User: The target is protocadherin beta-17-like isoform X1 from Gigantopelta aegis, possibly just one domain of it: MFHNIMEVLRVMLTVVVVTRAVRSEDHVPMFTSMGHHHKFTVAENSPVGTVIGQIMATDQDGARNLTFDTADNDTATLIRIVNVRKSGKQITADLALKTLVDRDFAPSNRHIHISVTDGQYKAISRYVLVITDMNDNAPMFTQHEYKVTVLHSLPMHSVVLIVIATDPDATFGGRVSYSIQTDDLFAYQAFRVNQYTGMITLHSPLLTHRHTLLHFNVIATDGGGLSSSAKVIIHVQ

The starting design is a 72-residue minibinder: DSEEEEALAMAPFTRLVEAIVAELMPNLPPQLRHIKAEDLVEELKAQASPKNPGKVAELVNEFLKIIRELRQ

Here is the predicted structure of the unmutated complex.
Amino acid sequence: MFHNIMEVLRVMLTVVVVTRAVRSEDHVPMFTSMGHHHKFTVAENSPVGTVIGQIMATDQDGARNLTFDTADNDTATLIRIVNVRKSGKQITADLALKTLVDRDFAPSNRHIHISVTDGQYKAISRYVLVITDMNDNAPMFTQHEYKVTVLHSLPMHSVVLIVIATDPDATFGGRVSYSIQTDDLFAYQAFRVNQYTGMITLHSPLLTHRHTLLHFNVIATDGGGLSSSAKVIIHVQ
Amino acid sequence: DSEEEEALAMAPFTRLVEAIVAELMPNLPPQLRHIKAEDLVEELKAQASPKNPGKVAELVNEFLKIIRELRQ
């Protein structure tokens, strides 16, 4: 039946977007990352405007009134929030450099504080910006975003997808360690990544999540402590 | 020496592919349980290399789509 994996290439993807995630929080906006690795990485002397990463938040009352802001002056001098997108209950934005960063004359780690508010309630998330030597490379994922569709009946311990991140300047041989970052307690409990292979497996039943969209970040960290992230979106049918 | 560098990278690349396949094998549906792990390892290594390990993820993710379709 199947001679090799490449026979798969003829299967056309149908993208079905589920517009609702299950939430139990009441009236408070929430960042959607849980903090194993609230890190962004940028090479020193990267141009002003360089996008260093993405942030995301949700609110049960919908995203129409949600806004991101820098939560302190140090963040405001370092980062501009750009490309704000709202859909349903979700707001997403990119973080871009507002100034040049130099590893030699400032702490190599900078703290970034971002707030999200609906006008009445406010949440703050803290991130670390790691400034790297120009000669050092964070691992790179093959995609910045992975989308996959699974049935709500997917068996426990099933493989959902695999991710791989590598050093673009090196021959294969460097060790990359994978982890999951999410603010969603269910996603945190339901998905695990093999730290060596990048295989993502299911560890909580999805039976009650039919027609939902689950999401989390996967983090790749090299032996030098440099890291990058990619977004994973799971459409449960 | 690029030939020597690729040769040195082949062993850890092979170990990664073998680990991926070992984790994948228990997830095969009944229709695919005749597939041998070593055959899948050799096929992935034939289509990917230490210089493009992202190809492994691409191939495996397409294979996972087929697996999910077979379970429907």
């Amino acid at each position: 039946m199947f001679h090799n994996i490449m026979e798969v290439l003829r299967v056309m993807l149908t993208v079905v977007v589920v517009t609702r995630a299950v939430r139990s929080e009441d009236h408070v906006p929430m960042f959607t990352s849980m903090g194993h690795h609230h890190k962004f990485t940028v090479a020193e002397n990267s141009p002003v405007g360089t996008v260093i990463g993405q942030i995301m938040a949700t609110d049960q009352d919908g995203a129409r009134n949600l806004t991101f802001d820098t939560a302190d002056n140090d963040t405001a001098t370092l980062i501009r929030i750009v490309n704000v997108r709202k859909s349903g209950k979700q707001i997403t934005a990119d973080l871009a450099l507002k100034t040049l960063v130099d590893r030699d004359f400032a702490p190599s780690n900078r703290h970034i504080h971002i707030s999200v508010t609906d006008g009445q309630y406010k949440a703050i998330s803290r991130y670390v910006l790691v400034i790297t030597d120009m000669n050092d490379n964070a691992p790179m994922f093959t995609q910045h975003e992975y989308k996959v569709t699974v049935l709500h009946s997917l068996p426990m311990h099933s493989v959902v997808l695999i991710v791989i991140a590598t050093d673009p300047d090196a021959t294969f041989g460097g060790r990359v360690s994978y982890s999951i970052q999410t603010d969603d307690l269910f996603a945190y409990q339901a998905f695990r990544v093999n730290q060596y292979t990048g295989m993502i497996t299911l560890h909580s039943p999805l039976l009650t999540h039919r027609h939902t969209l689950l999401h989390f970040n996967v983090i790749a960290t090299d032996g030098g402590g440099l890291s990058s992230s990619a977004k994973v979106i799971i459409h449960v049918q | 020496d690029s030939e020597e560098e690729e040769a040195l990278a082949m062993a850890p690349f092979t170990r990664l592919v073998e680990a991926i396949v070992a984790e994948l094998m228990p997830n095969l549906p009944p229709q695919l349980r005749h597939i041998k792990a070593e055959d899948l390892v050799e096929e992935l290594k034939a289509q990917a290399s230490p210089k493009n390990p992202g190809k492994v993820a691409e191939l495996v993710n397409e294979f996972l789509k087929i697996i999910r379709e077979l379970r429907q």

Where do they meet?

Reply: Every structure and binding effect here is predicted, not measured. The binder's first helix lies against target Phe172, Tyr196, Thr197 and Met199, and its third against Val159, Leu161, Ile162 and Ile164. Residues numbered above 140 are the target's; all mutations are in the binder.

User: The opening round puts aspartate in place of Glu23, which hydrogen-bonds to Asn194 and Thr197, and methionine in place of Leu70, which has no steady target contact. Comment on whether this favours binding.

Reply: It disfavours predicted binding, so the start remains the working design. Asp23 keeps both hydrogen bonds, but the binder shifts and Leu24 loses Met199. The shorter side chain may force that adjustment.

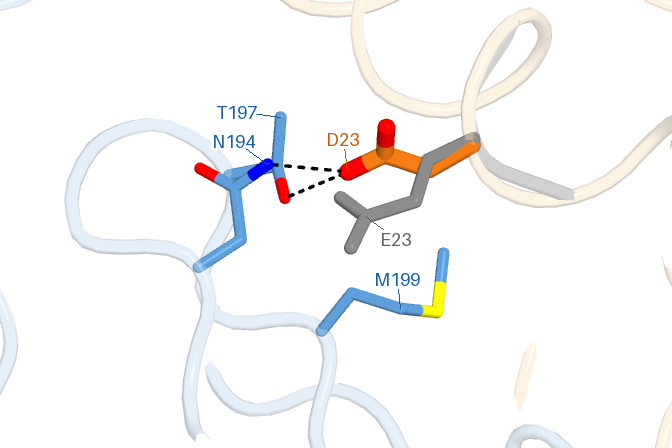
Aspartate in place of Glu23 near Asn194, Thr197 and Met199, with the old side chain gray, the new orange and target residues blue. Only one of the repeated predictions is pictured each time, with dashes for its possible hydrogen bonds; the text follows the consensus of the predictions, so the two can differ.

User: Take isoleucine in place of Ala57, which touches Ile164; tryptophan in place of Asn61, which hydrogen-bonds to Ile162's backbone; and tryptophan in place of Ile66, outside the interface. Do they favour binding or disfavour it?

Reply: They strongly disfavour it in the prediction, leaving no reliable placement. Added bulk may crowd the third helix, and tryptophan lacks asparagine's amide.

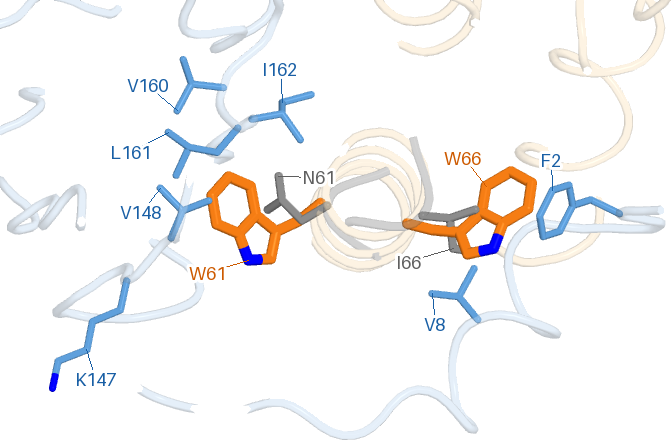
Tryptophans in place of Asn61 and Ile66, with target Val160, Leu161 and Ile162.

User: Leu16 touches Phe172, Tyr196 and Thr197, and Ile20 touches Ile162 and Thr197. How do phenylalanine in place of Leu16 and glutamate in place of Ile20 alter recognition?

Reply: Predicted recognition worsens sharply, with no convincing complex. Burying a charge beside Ile162 is a plausible cause.

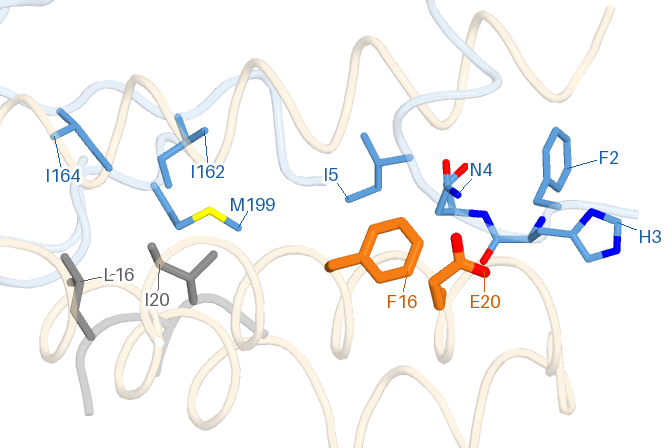
Phenylalanine in place of Leu16 and glutamate in place of Ile20, with target Ile162, Ile164 and Met199.

User: At positions whose contacts we've seen, what's the outcome of tryptophan in place of Leu16 and methionine in place of Glu23?

Reply: A large predicted improvement, and this becomes the working design. Trp16 spans Ile164, Phe172 and Tyr196. Met23 gives up the hydrogen bonds but lies against Asn194, Thr197 and Met199, while Ile20 gains Met199 and Pro53 gains Ile164. Broader nonpolar contact probably helps, though neither mutation can be credited alone.

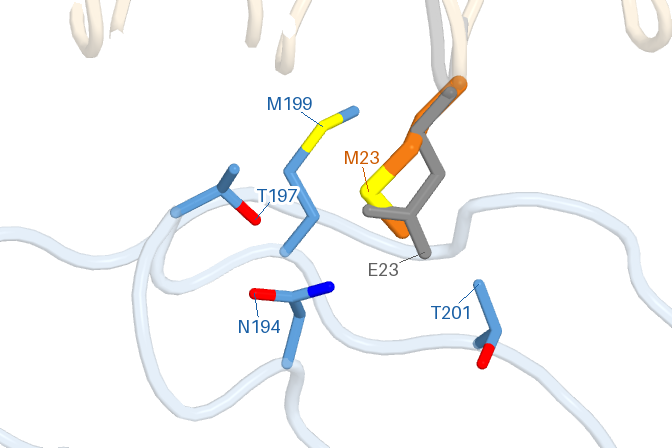
Methionine in place of Glu23, beside Asn194, Thr197 and Met199.

User: Ile20 now meets Ile162, Thr197 and Met199, and Gln72 touches Leu151. Would tryptophan in place of Ile20 and tyrosine in place of Gln72 disrupt binding?

Reply: Yes, modelled binding is severely disrupted, and the binder's position becomes uncertain. The space around residue 20 may be too tight for tryptophan.

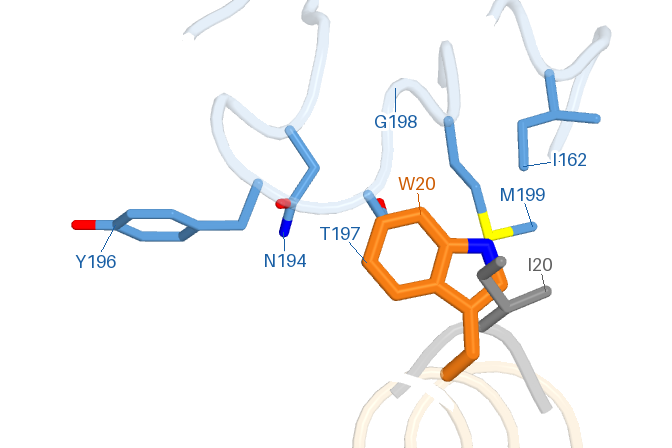
Tryptophan in place of Ile20, among Ile162, Thr197 and Met199.

User: Phe13 rests on Phe172, and Asn27 hydrogen-bonds to Val159's backbone. Are asparagine in place of Phe13 and serine in place of Asn27 neutral?

Reply: No, they're predicted to be highly detrimental, with no dependable arrangement. An aromatic contact is removed, and serine may be too short to reach the backbone.

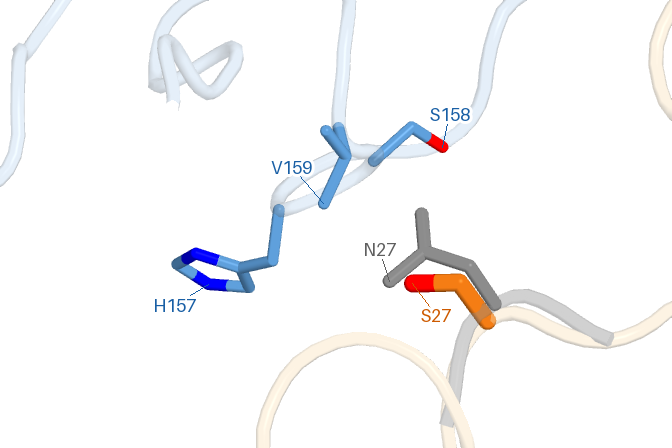
Serine in place of Asn27, near His157, Ser158 and Val159.

User: In the working design, Ala9 touches Thr171, Pro12 touches Gly173 and Ala57 touches Ile164. Comment on glutamate in place of Ala9, alanine in place of Pro12 and glycine in place of Ala57.

Reply: They favour predicted binding, and all three are carried forward. Glu9 hydrogen-bonds to Phe172's backbone, and as the binder shifts, Ala12 and Pro50 settle against Phe172. Gly57 only grazes the target, and Pro53 loses Ile164. A closer grip on the Phe172 loop may outweigh those losses.

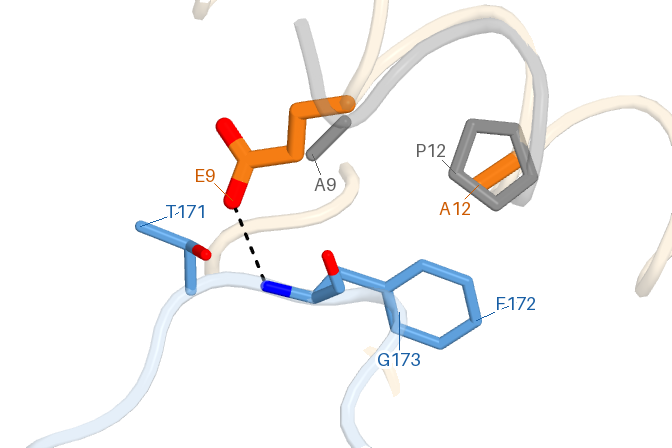
Alanine in place of Pro12 and glutamate in place of Ala9, by Thr171, Phe172 and Gly173.

User: Consider glycine in place of Arg15, which grazes Tyr196; asparagine in place of Met23, which covers Asn194, Thr197 and Met199; and isoleucine in place of Leu64, which touches Val159 and Leu161. Do they favour binding?

Reply: They disfavour it, as modelled. Asn23 hydrogen-bonds to Asn194 and Thr197, and Ile64 keeps leucine's partners, but the binder moves. Arg68 gains Leu154 while Ile20 loses Met199. Polar bonds at 23 may not repay lost packing, and glycine may loosen the helix.

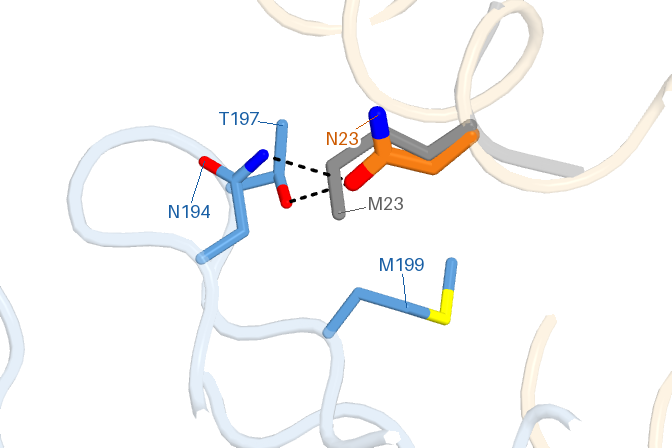
Asparagine in place of Met23, beside Asn194, Thr197 and Met199.

User: How is recognition altered by lysine in place of Arg15, near Tyr196, leucine in place of Ile20, by Ile162 and Thr197, and phenylalanine in place of Leu24, on Met199?

Reply: Predicted recognition worsens greatly. The binder shifts and Leu20 loses Thr197, while Lys15 and Phe24 keep the old partners. Shape may matter here, but these contacts don't explain so large a drop.

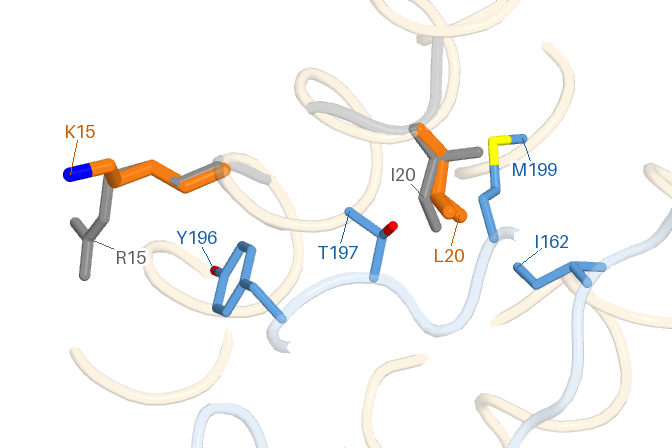
Leucine in place of Ile20 and lysine in place of Arg15, with Ile162, Tyr196, Thr197 and Met199.

User: Glu9 and Asn61 bond to the target's backbone, and Trp16 spans Ile164, Phe172 and Tyr196. What's the outcome of leucine in place of Glu9, glutamine in place of Trp16 and aspartate in place of Asn61?

Reply: A steep predicted reduction, without a trustworthy complex. Leucine's side chain cannot hydrogen-bond, glutamine covers less surface, and aspartate lacks the amide's donor group. Any could contribute.

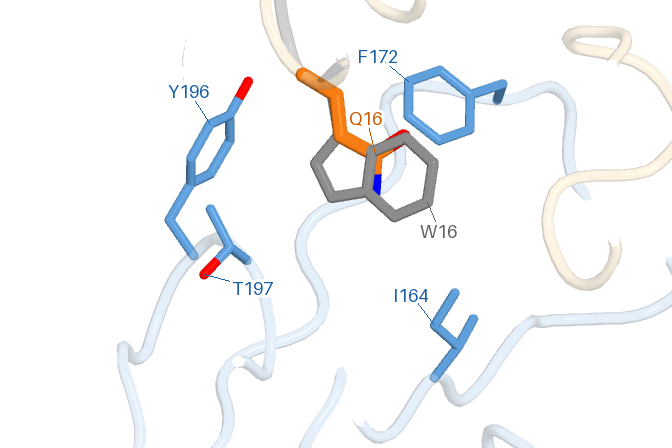
Glutamine in place of Trp16, near Ile164, Phe172 and Tyr196.

User: Met23 and Leu24 both touch Met199, and Asn27 bonds to Val159. Would glutamate in place of Met23, methionine in place of Leu24 and histidine in place of Asn27 disrupt binding?

Reply: Yes, heavily, the prediction says. Glu23 regains its original hydrogen bonds and Met24 still meets Met199, but the binder shifts and His27 bonds to His157's backbone instead. Losing both methionine's packing at 23 and the Val159 anchor is probably costly.

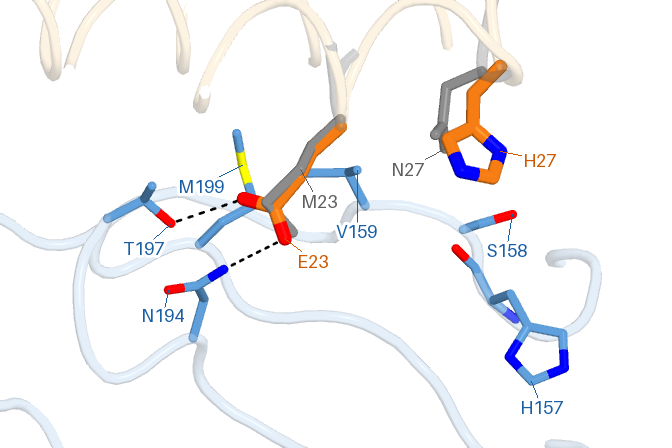
Glutamate in place of Met23 and histidine in place of Asn27, with His157, Val159, Asn194 and Thr197.

User: Is it neutral to put methionine in place of Trp16, against Phe172 and Tyr196, with glutamine in place of Asn27 and lysine in place of Asn61, both backbone partners?

Reply: No, it's computed to be very detrimental, and no clear placement emerges. The backbone bonds may need asparagine's exact reach, and methionine lacks tryptophan's broad face.

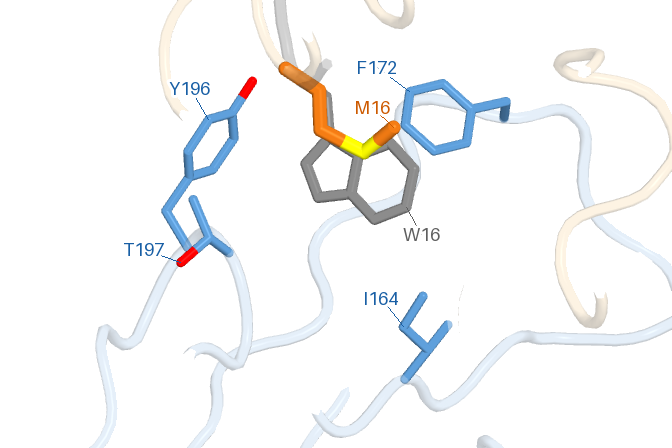
Methionine in place of Trp16, near Ile164, Phe172 and Tyr196.

User: Comment on glutamate in place of Ile20, amid Ile162, Thr197 and Met199, with isoleucine in place of Pro50, on Phe172.

Reply: They strongly disfavour predicted binding, leaving the arrangement unresolved. Both variants containing Glu20 fare this way, suggesting that charge suits this nonpolar spot poorly, though it never appears alone.

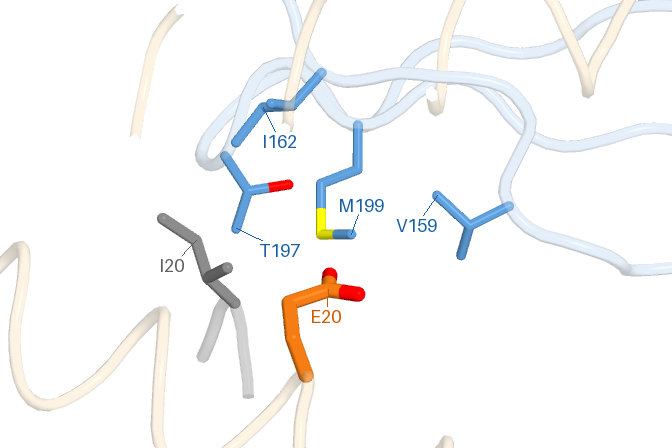
Glutamate in place of Ile20, among Ile162, Thr197 and Met199.

User: Gly54 brushes Thr142 and Ile164, Val60 touches Ile162, and Leu64 covers Val159 and Leu161. Do arginine in place of Gly54, isoleucine in place of Val60 and lysine in place of Leu64 favour binding?

Reply: They markedly disfavour it in the model, which finds no credible complex. Lysine would press a charge against nonpolar side chains, and the other two add bulk.

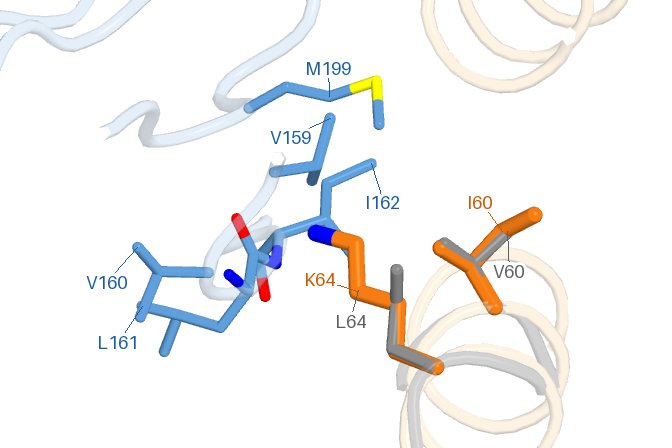
Lysine in place of Leu64 and isoleucine in place of Val60, with Val159, Leu161 and Ile162.

User: Neither Leu8 nor Glu42 steadily touches the target. How do glutamate in place of Leu8 and alanine in place of Glu42 alter recognition?

Reply: Predicted recognition is essentially unchanged, presumably because both stay off the interface. The working design stands.

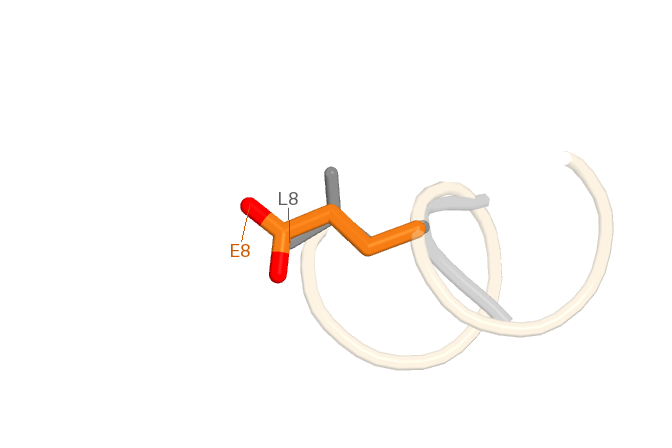
Glutamate in place of Leu8, with no target residue close enough to draw.

User: What's the outcome of tryptophan in place of Phe13, on Phe172, and isoleucine in place of Arg68, which touches Val150 and hydrogen-bonds to Val160's backbone?

Reply: A predicted reduction. The binder shifts, Trp13 keeps Phe172, and Ile68 merely skims Thr149 and Val150. The lost backbone bond is a likely cause.

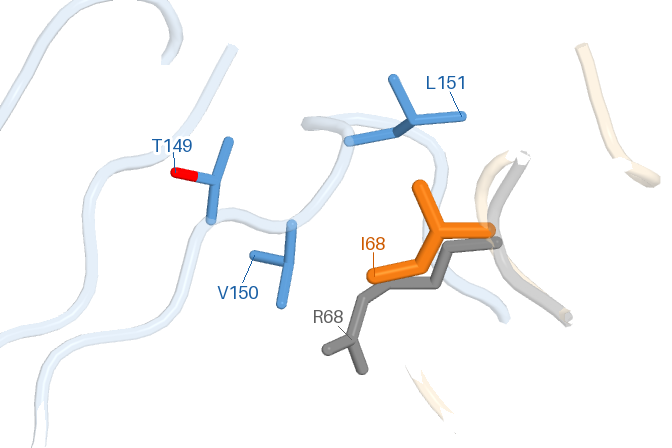
Isoleucine in place of Arg68, near Thr149, Val150 and Leu151.

User: Which design is best overall?

Reply: The one from round seven, carrying Glu9, Ala12, Trp16, Met23 and Gly57: DSEEEEALEMAAFTRWVEAIVAMLMPNLPPQLRHIKAEDLVEELKAQASPKNPGKVGELVNEFLKIIRELRQ

It is predicted to bind far better than the start, with a confidently modelled interface.

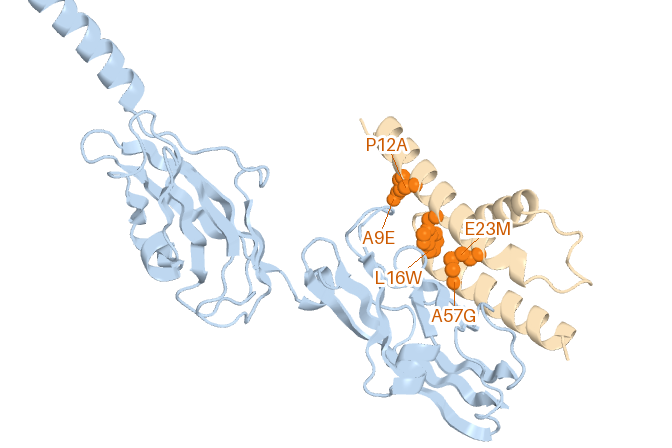
The final complex, with the target pale blue, the binder pale orange and side chains that differ from the start as orange spheres.

User: What does this target want from a binder?

Reply: The predictions favour a nonpolar centre pinned by hydrogen bonds to the target's backbone. That means a broad aromatic at 16 against Ile164, Phe172 and Tyr196, with Ala12, Phe13, Pro50 and Pro53 also around Phe172. Isoleucine at 20, methionine at 23 and leucine at 24 cover Met199, while Val60 and Leu64 meet Ile162, Val159 and Leu161. The pins are Glu9 to Phe172, Asn27 to Val159, Asn61 to Ile162 and Arg68 to Val160.

Since mutations always come in groups, individual preferences are inferred. The predictions argue against charge at 20 or 64, great bulk at 20, polar residues at 23, and replacing the side chains that bond to the target's backbone.